Tuning a minibinder against a bacterial NAD(P)H dehydrogenase (quinone)

A surface that mixes charged side chains, exposed backbone and aromatic rings makes competing demands on a binder. Covering its nonpolar parts is favorable, but any polar group buried along the way loses its water and needs a new partner. A 93-residue minibinder faced this problem on a bacterial NAD(P)H dehydrogenase (quinone). All structures and binding outcomes here were estimated by computation, and none was measured.

Target sequence: MSTILVTGASGHLGRLTLRHLLERRPASELVGLARDPEKAADLAALGIEIRTGDYFDPDALTRAFAGVEKVLLVPTHAFTDRQTQHANVIAAAETAGVEQLVYTPIIRKAGSRFELPQVTEPDAFTVQTLAASGLRSTILGHPPYLENLPFYIGSEAFESGVRVPAGDGKVASATRADLAEAQAVVLTERGHEGKTYALHGGPPVSFADVAEILSEIRGTTVRYVPLSEEEYVERMIAGGLPEPAAAFALSWVRAINGGEWDEQPGDLERLLGRTPTTPAEHLRG

Starting binder: MEALRRYLEAQMEGSSPEEQEVFREILEMFEEMEEERDDDEDEEEGFEEFISRVFRTFPPSEFNIIFEFLVKLYGYESDDDPFDLLWLFARRR

Predicted starting complex, target first:
């Protein structure tokens, strides 16, 4: 009997992954780890055991991993001490005798110069720490999520246009639901140990392409309005965003415009056995 | 609540005395609103009310420290993606 534990069970990605796992395994083989188990009561009602996660208490984590064969480490929040938390999870999993740990960093091209504050360095640290451990690992690289597109283009894009820094780069974003399904496939099938996947969605689209998609949905023109980076940041701050939040958003737009995630779907499509949800399908809602 | 207070206060130890004071005022407001919250209220409704009160109470010049507070609180209490937090600031407009 193989027990699979998913961290971040009460969050979007962890919850979706556990629901997909239920389609493949009985609830008795599944464990969710949550900071507050009450927030995952819906999963508990489905028969999934919910254990308490304290990422700063390694002994508590080791106890939480008792009897677990495979762990999916859903990355902790970008604005927290992710490196300490992830190191504690890896160490506790090793101590508890976990056989495989699956981690989901953000995809990075070889030689990339793009830095995502609070994401790029912690991801690299986590992958390196996992590689140095005794655990068998699987790396499921994520593209930007389709659900996050409104942060970059603004909530008023239908009225005022897609207003972002100028660039022609394309991004092969994926929905959280498709990524969660792929994670369930990897966790329930043999043969993924030691592999690294890049889960580009697709098709790749530029911000100008997004404006075209929104035009089709609305039935009237939604314009692509290229800005300078300075204009973009100024508009975000003037609109009430704190400076660190504006810098964070800009870092993602820079990487998109630079083609960091411009590959066609390959690994995600193969794991799903179908075409991933397209930007047009997601945006129609 | 006492463990959360110690955690949040520890997160601001390196900040200026002025930033620490604003942070403490926000923390006190959060604690007061949590004590007043009806047990059967939805946690999300209470959080939205807290956010609304914060933005009514503090001027835009304090938005960076408000962001620091919310990021740390959100990271302590939630498994959710911090991009959702960015939407709270966007809706403020």

Every mutation was made in the binder, and each mutant was compared with the reference, the best design up to that point. The starting binder was the first reference. It could not be placed reliably on the target, so its residues had no assignable contacts.

The first mutant, G75M/Y76A, added a side chain at the binder's Gly75 and removed the ring of neighboring Tyr76, both in helix 4. Here the pair lowered predicted binding. The mutant also lacked a dependable pose, so no contact could explain the decline.

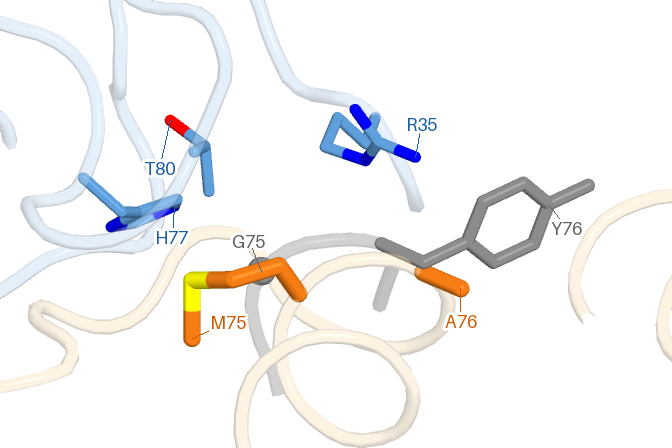
G75M/Y76A near target Arg35, His77 and Thr80, with old side chains in gray, new ones in orange and target residues in blue. These views use one predicted model apiece and draw its polar contacts as dashes; some don't hold up in repeat predictions, and the text doesn't count them.

N64L/W87F replaced the binder's polar Asn64 in helix 4 with leucine and shrank Trp87 in helix 5 to a single ring. Scoring this mutant suggested poorer binding. Its placement remained uncertain, and the cause was unclear.

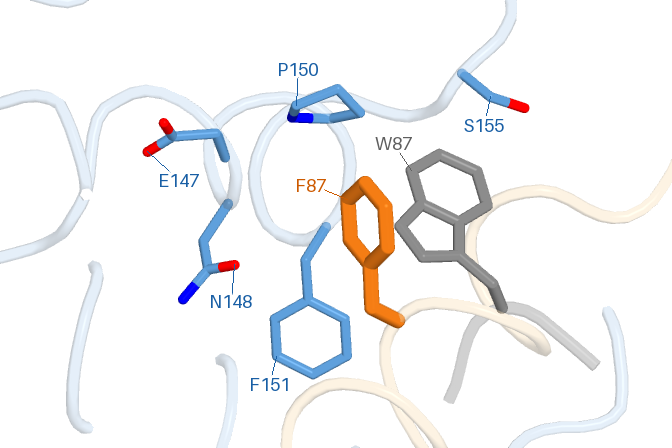
W87F with target Glu147, Asn148, Pro150, Phe151 and Ser155.

E77R/F83V reversed the charge of the binder's Glu77 in helix 4 and exchanged Phe83 in helix 5 for a small branched residue. In the presence of these mutations, modelled binding appeared essentially unaffected, and the starting binder remained the reference. A tie between two designs without a settled pose said little about either position.

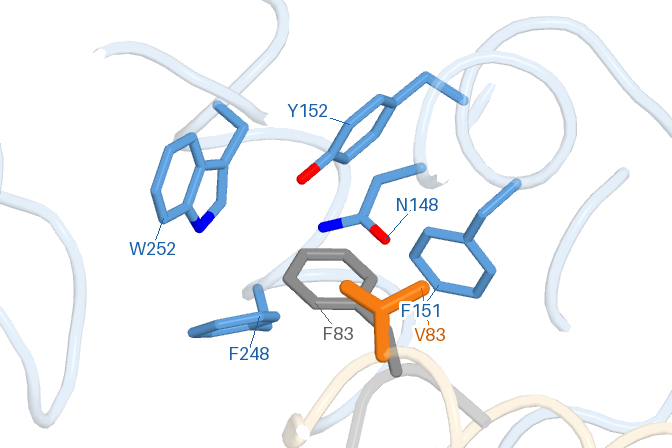
F83V with target Asn148, Phe151, Tyr152, Phe248 and Trp252.

V71M/D84G lengthened the binder's Val71 in helix 4 and removed the acidic side chain of Asp84 in helix 5. The binder bearing them underperformed the reference in the prediction, and no clear pose emerged. Glycine can destabilize a helix, but that was only one possible explanation.

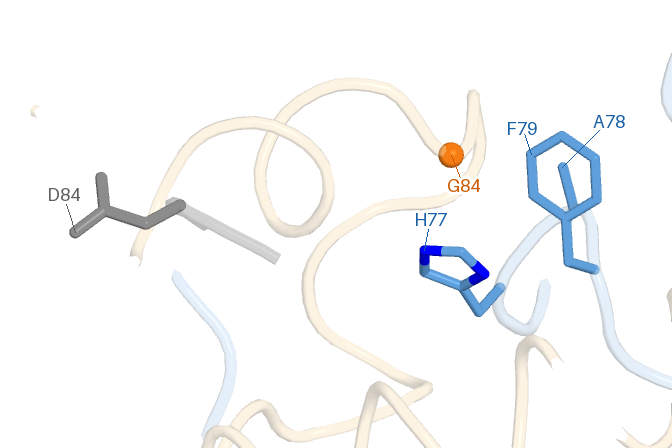
D84G near target His77, Ala78 and Phe79, with the old binder superimposed on the new pose.

D79Y/F83G/W87K put a ring in place of the binder's loop residue Asp79 and took two rings out of helix 5, at Phe83 and Trp87. Here the combination weakened computed binding. With its position on the target still unresolved, the loss could not be traced to any one change.

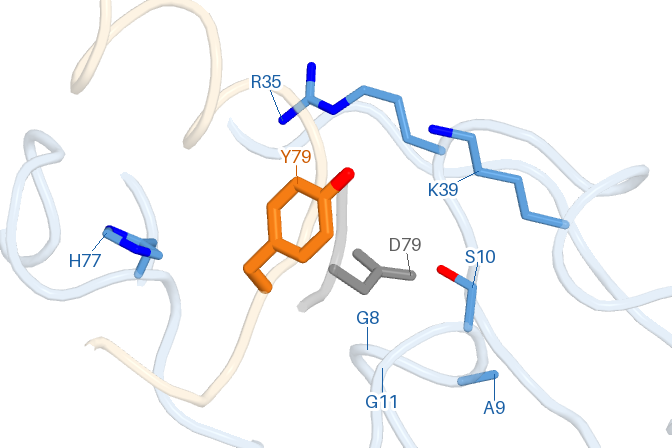
D79Y with target Gly8, Ala9, Ser10, Gly11, Arg35, Lys39 and His77.

G75L returned to the binder's Gly75, this time alone. Scoring it pointed to poorer binding, again without a trustworthy pose. Both methionine and leucine here had now appeared in losing mutants, which hinted that the position had little room or needed glycine's backbone freedom.

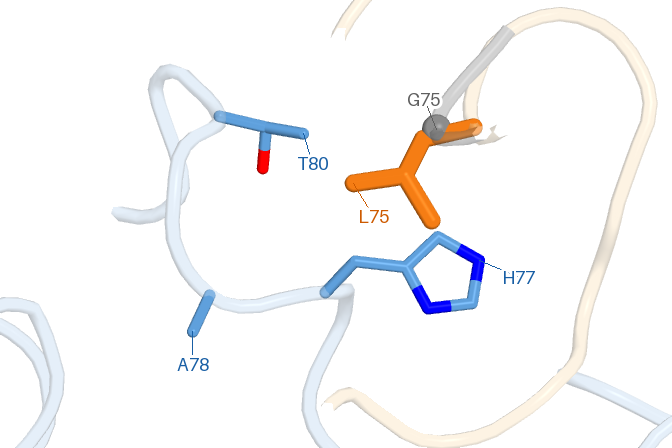
G75L near target His77, Ala78 and Thr80.

P82L/D84E/W87M altered the binder's helix 5, replacing rigid Pro82 with leucine, extending Asp84 by one carbon and exchanging bulky Trp87 for flexible methionine. In their presence, predicted binding appeared greatly enhanced, and this mutant became the reference.

The binder now had a well-defined pose. Its Leu82 lay against target Ala78 and Phe79, and its Met87 against target Phe151. Its Glu84 rested on target His12 and formed a salt bridge with target Arg176. Plausibly, the two pliable hydrophobic chains fitted the target's rings while the longer acid reached the arginine. Because the three arrived together, none could be credited individually.

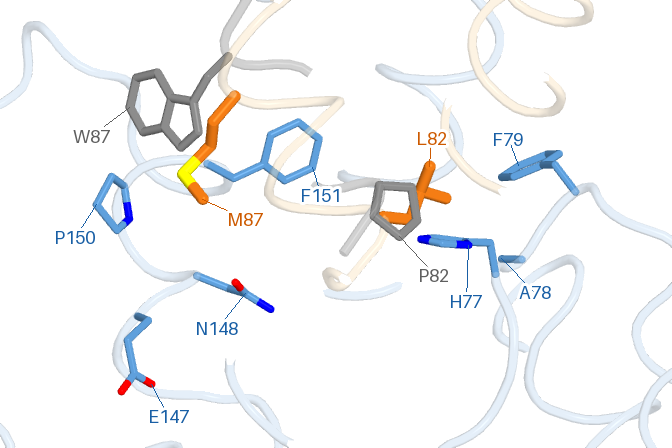
P82L and W87M with target His77, Ala78, Phe79, Glu147, Asn148, Pro150 and Phe151.

F63M/F67Q/D79W came next. In helix 4 of the binder, Phe63 only grazed target Pro242, whereas Phe67 sat against target Phe79, Pro242, Pro244 and Ala245. The binder's Asp79 touched target Gly8 and Ser10, hydrogen-bonded to both the side chain and backbone of that serine, and paired with target Arg35. The binder bearing these mutations fell far behind the reference in the model and lost its defined pose. A likely reading was a double mismatch: polar glutamine faced a hydrophobic patch, while a large uncharged ring faced a site suited to a carboxylate.

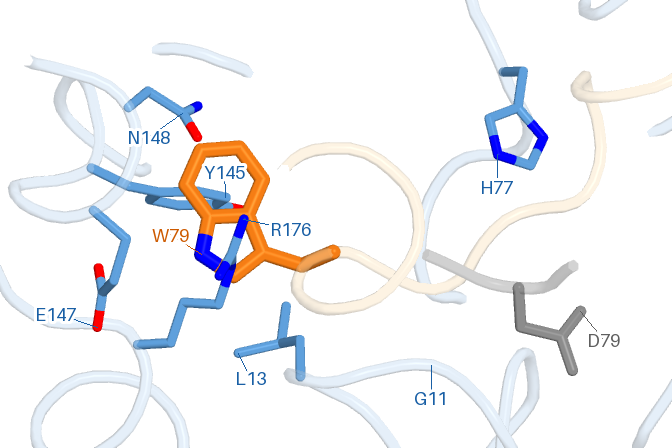
D79W with target Gly11, Leu13, His77, Tyr145, Glu147, Asn148 and Arg176, with the mutant overlaid on the earlier design's pose.

D80H changed the next residue of the binder's loop. Asp80 lay against target His12 and hydrogen-bonded to its backbone, while its own backbone bonded to target His77. Here the mutation reduced predicted binding. The new histidine touched target Gly11 and His12 and kept the bond to target His77, but the bond to the backbone of target His12 was gone. A carboxylate is a good acceptor for a backbone NH, and the added packing apparently did not make up for losing it.

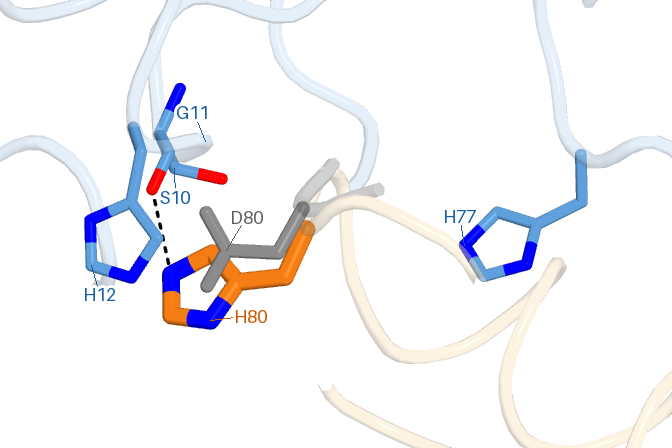
D80H with target Ser10, Gly11, His12 and His77.

Q11N/D79M shortened the binder's Gln11 in helix 1, which just brushed target Phe56, and replaced Asp79, the partner of target Ser10 and Arg35. Scoring the pair suggested much poorer binding, and the mutant could no longer be placed with confidence. Methionine can supply neither the salt bridge nor comparable hydrogen bonds, making it the likelier cause. Tyrosine, tryptophan and methionine at binder position 79 had all featured in losing mutants, although never alone.

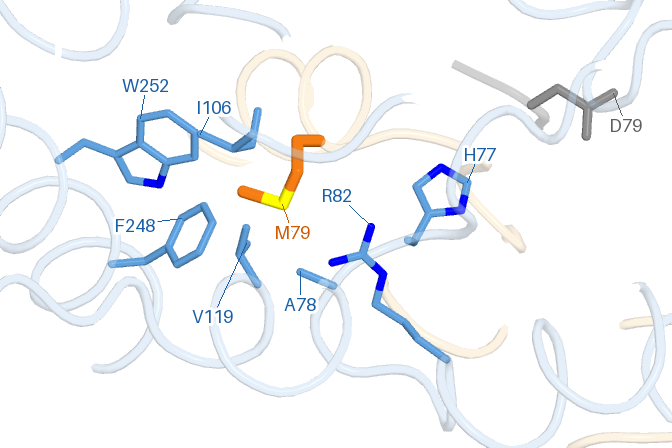
D79M with target His77, Ala78, Arg82, Ile106, Val119, Phe248 and Trp252, with the mutant overlaid on the earlier design's pose.

E77I removed an acid from the end of the binder's helix 4, where Glu77 made a salt bridge and a backbone hydrogen bond with target Lys39. In the presence of isoleucine, computed binding appeared enhanced, and the mutation was carried into the reference. The backbone bond survived and the salt bridge disappeared, while the binder's Asp79 gained packing against target Arg35 and a hydrogen bond to its backbone. An exposed salt bridge is often worth little because water competes for both partners, so a better-seated loop may have outweighed it.

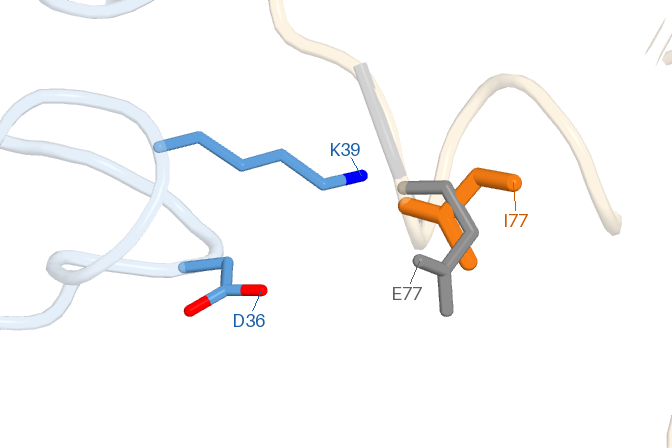
E77I with target Asp36 and Lys39.

F55V/Y76W/R93H spanned three parts of the binder. Phe55 in helix 3 leaned on target Pro242, while Tyr76 and the terminal Arg93 made only glancing contact with target Arg35 and Gly239, respectively. The binder bearing these changes was predicted to underperform the reference.

Its Trp76 reached target Phe56, its His93 skimmed target Gly239 and Gly240, and its Asn64 gained contact with target Glu243. However, its Val55 made no lasting contact, and its Arg92 no longer lay against target Gly240. The losses along this target loop may have exceeded the gains, though the three mutations were not separated.

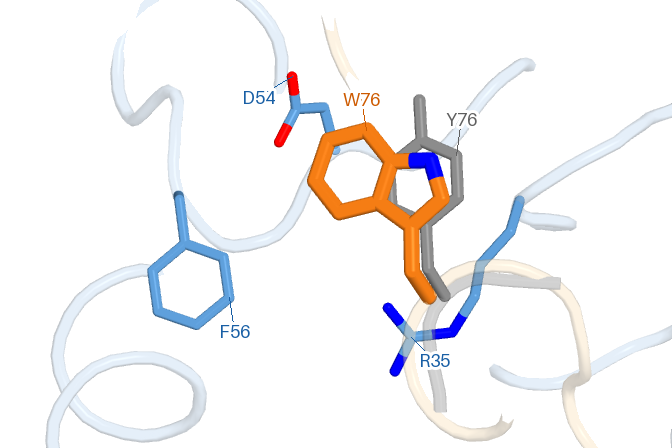
Y76W with target Arg35, Asp54 and Phe56.

A3R/R93K changed both ends of the binder. Ala3 in helix 1 had no consistent contact, and Arg93 lightly touched target Gly239. Here the pair raised predicted binding and gave a new reference. The binder's Arg3 packed against target Asp54 and formed a salt bridge with it, and its Tyr76 gained a hydrogen bond to the same aspartate. Its Lys93 had no persistent partner. The new contacts pointed to the long, positive arginine as the source of the gain, but A3R was not tested alone.

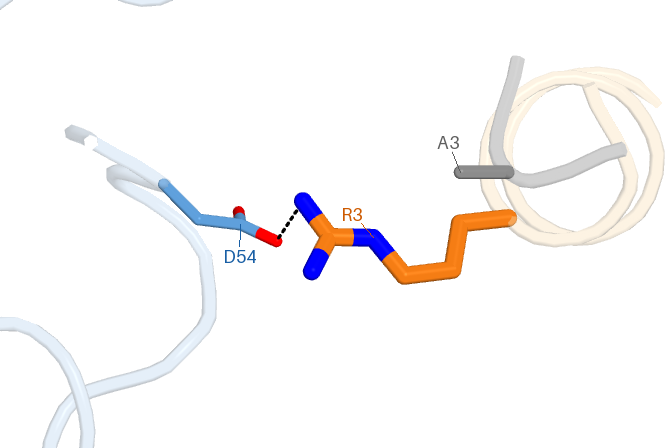
A3R with target Asp54.

V71T/Y74G modified the binder's helix 4, where Val71 rested on target Phe79 and Tyr74 had marginal contact with target His77. Scoring this mutant indicated far poorer binding, and no reliable pose remained. Threonine would have put a hydroxyl against an aromatic ring, while glycine may have loosened the helix and removed internal packing. Either or both could have been responsible.

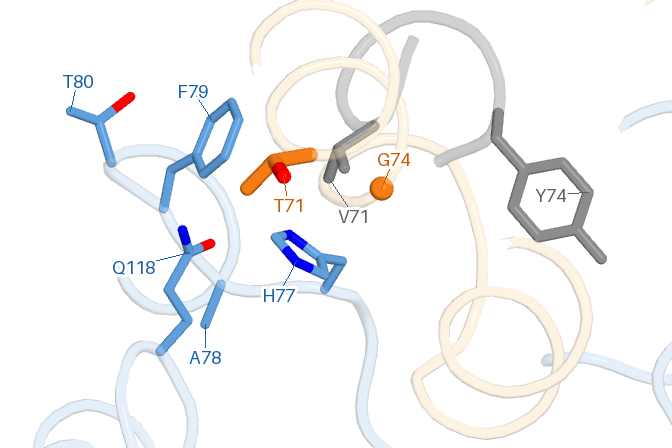
V71T/Y74G with target His77, Ala78, Phe79, Thr80 and Gln118.

The best design overall was therefore A3R/E77I/P82L/D84E/W87M/R93K. It had a confidently modelled interface and was predicted to bind far better than the starting binder.

Final binder: MERLRRYLEAQMEGSSPEEQEVFREILEMFEEMEEERDDDEDEEEGFEEFISRVFRTFPPSEFNIIFEFLVKLYGYISDDDLFELLMLFARRK

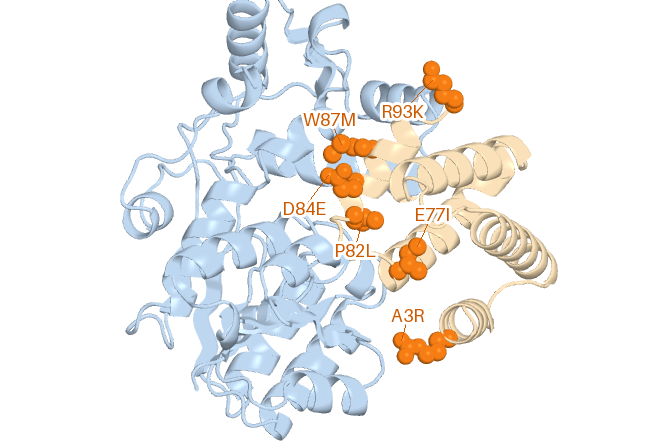
The whole final complex, with the target in pale blue, the binder in pale orange and side chains that differ from the start as orange spheres.

For this target, the predictions favored an acidic binder loop flanked by hydrophobic helix faces. Binder positions 79 and 80 were best as aspartates, the first meeting target Ser10 and Arg35 and the second the backbone of target His12. The binder's Asp81 and Glu84 both paired with target Arg176. The charge requirement reversed at target Asp54, which was met by the binder's Arg3 and Tyr76, and isoleucine was preferred to glutamate at binder position 77.

On the nonpolar side, the models favored the binder's Phe67, Val71 and Leu82 around target Phe79, with Phe55, Phe67 and Phe89 covering target Pro242. The binder's Phe83, Leu86 and Met87 gathered on target Phe151, with Phe83 also reaching target Tyr152, Phe248 and Trp252. Several of these roles rested on the modelled pose alone. The predictions argued against replacing the binder's Asp79 or Asp80 and, on the starting design, against leucine at position 75. Less directly, they disfavored polar residues at binder positions 67 and 71, a smaller side chain at 55 and glycine at 74.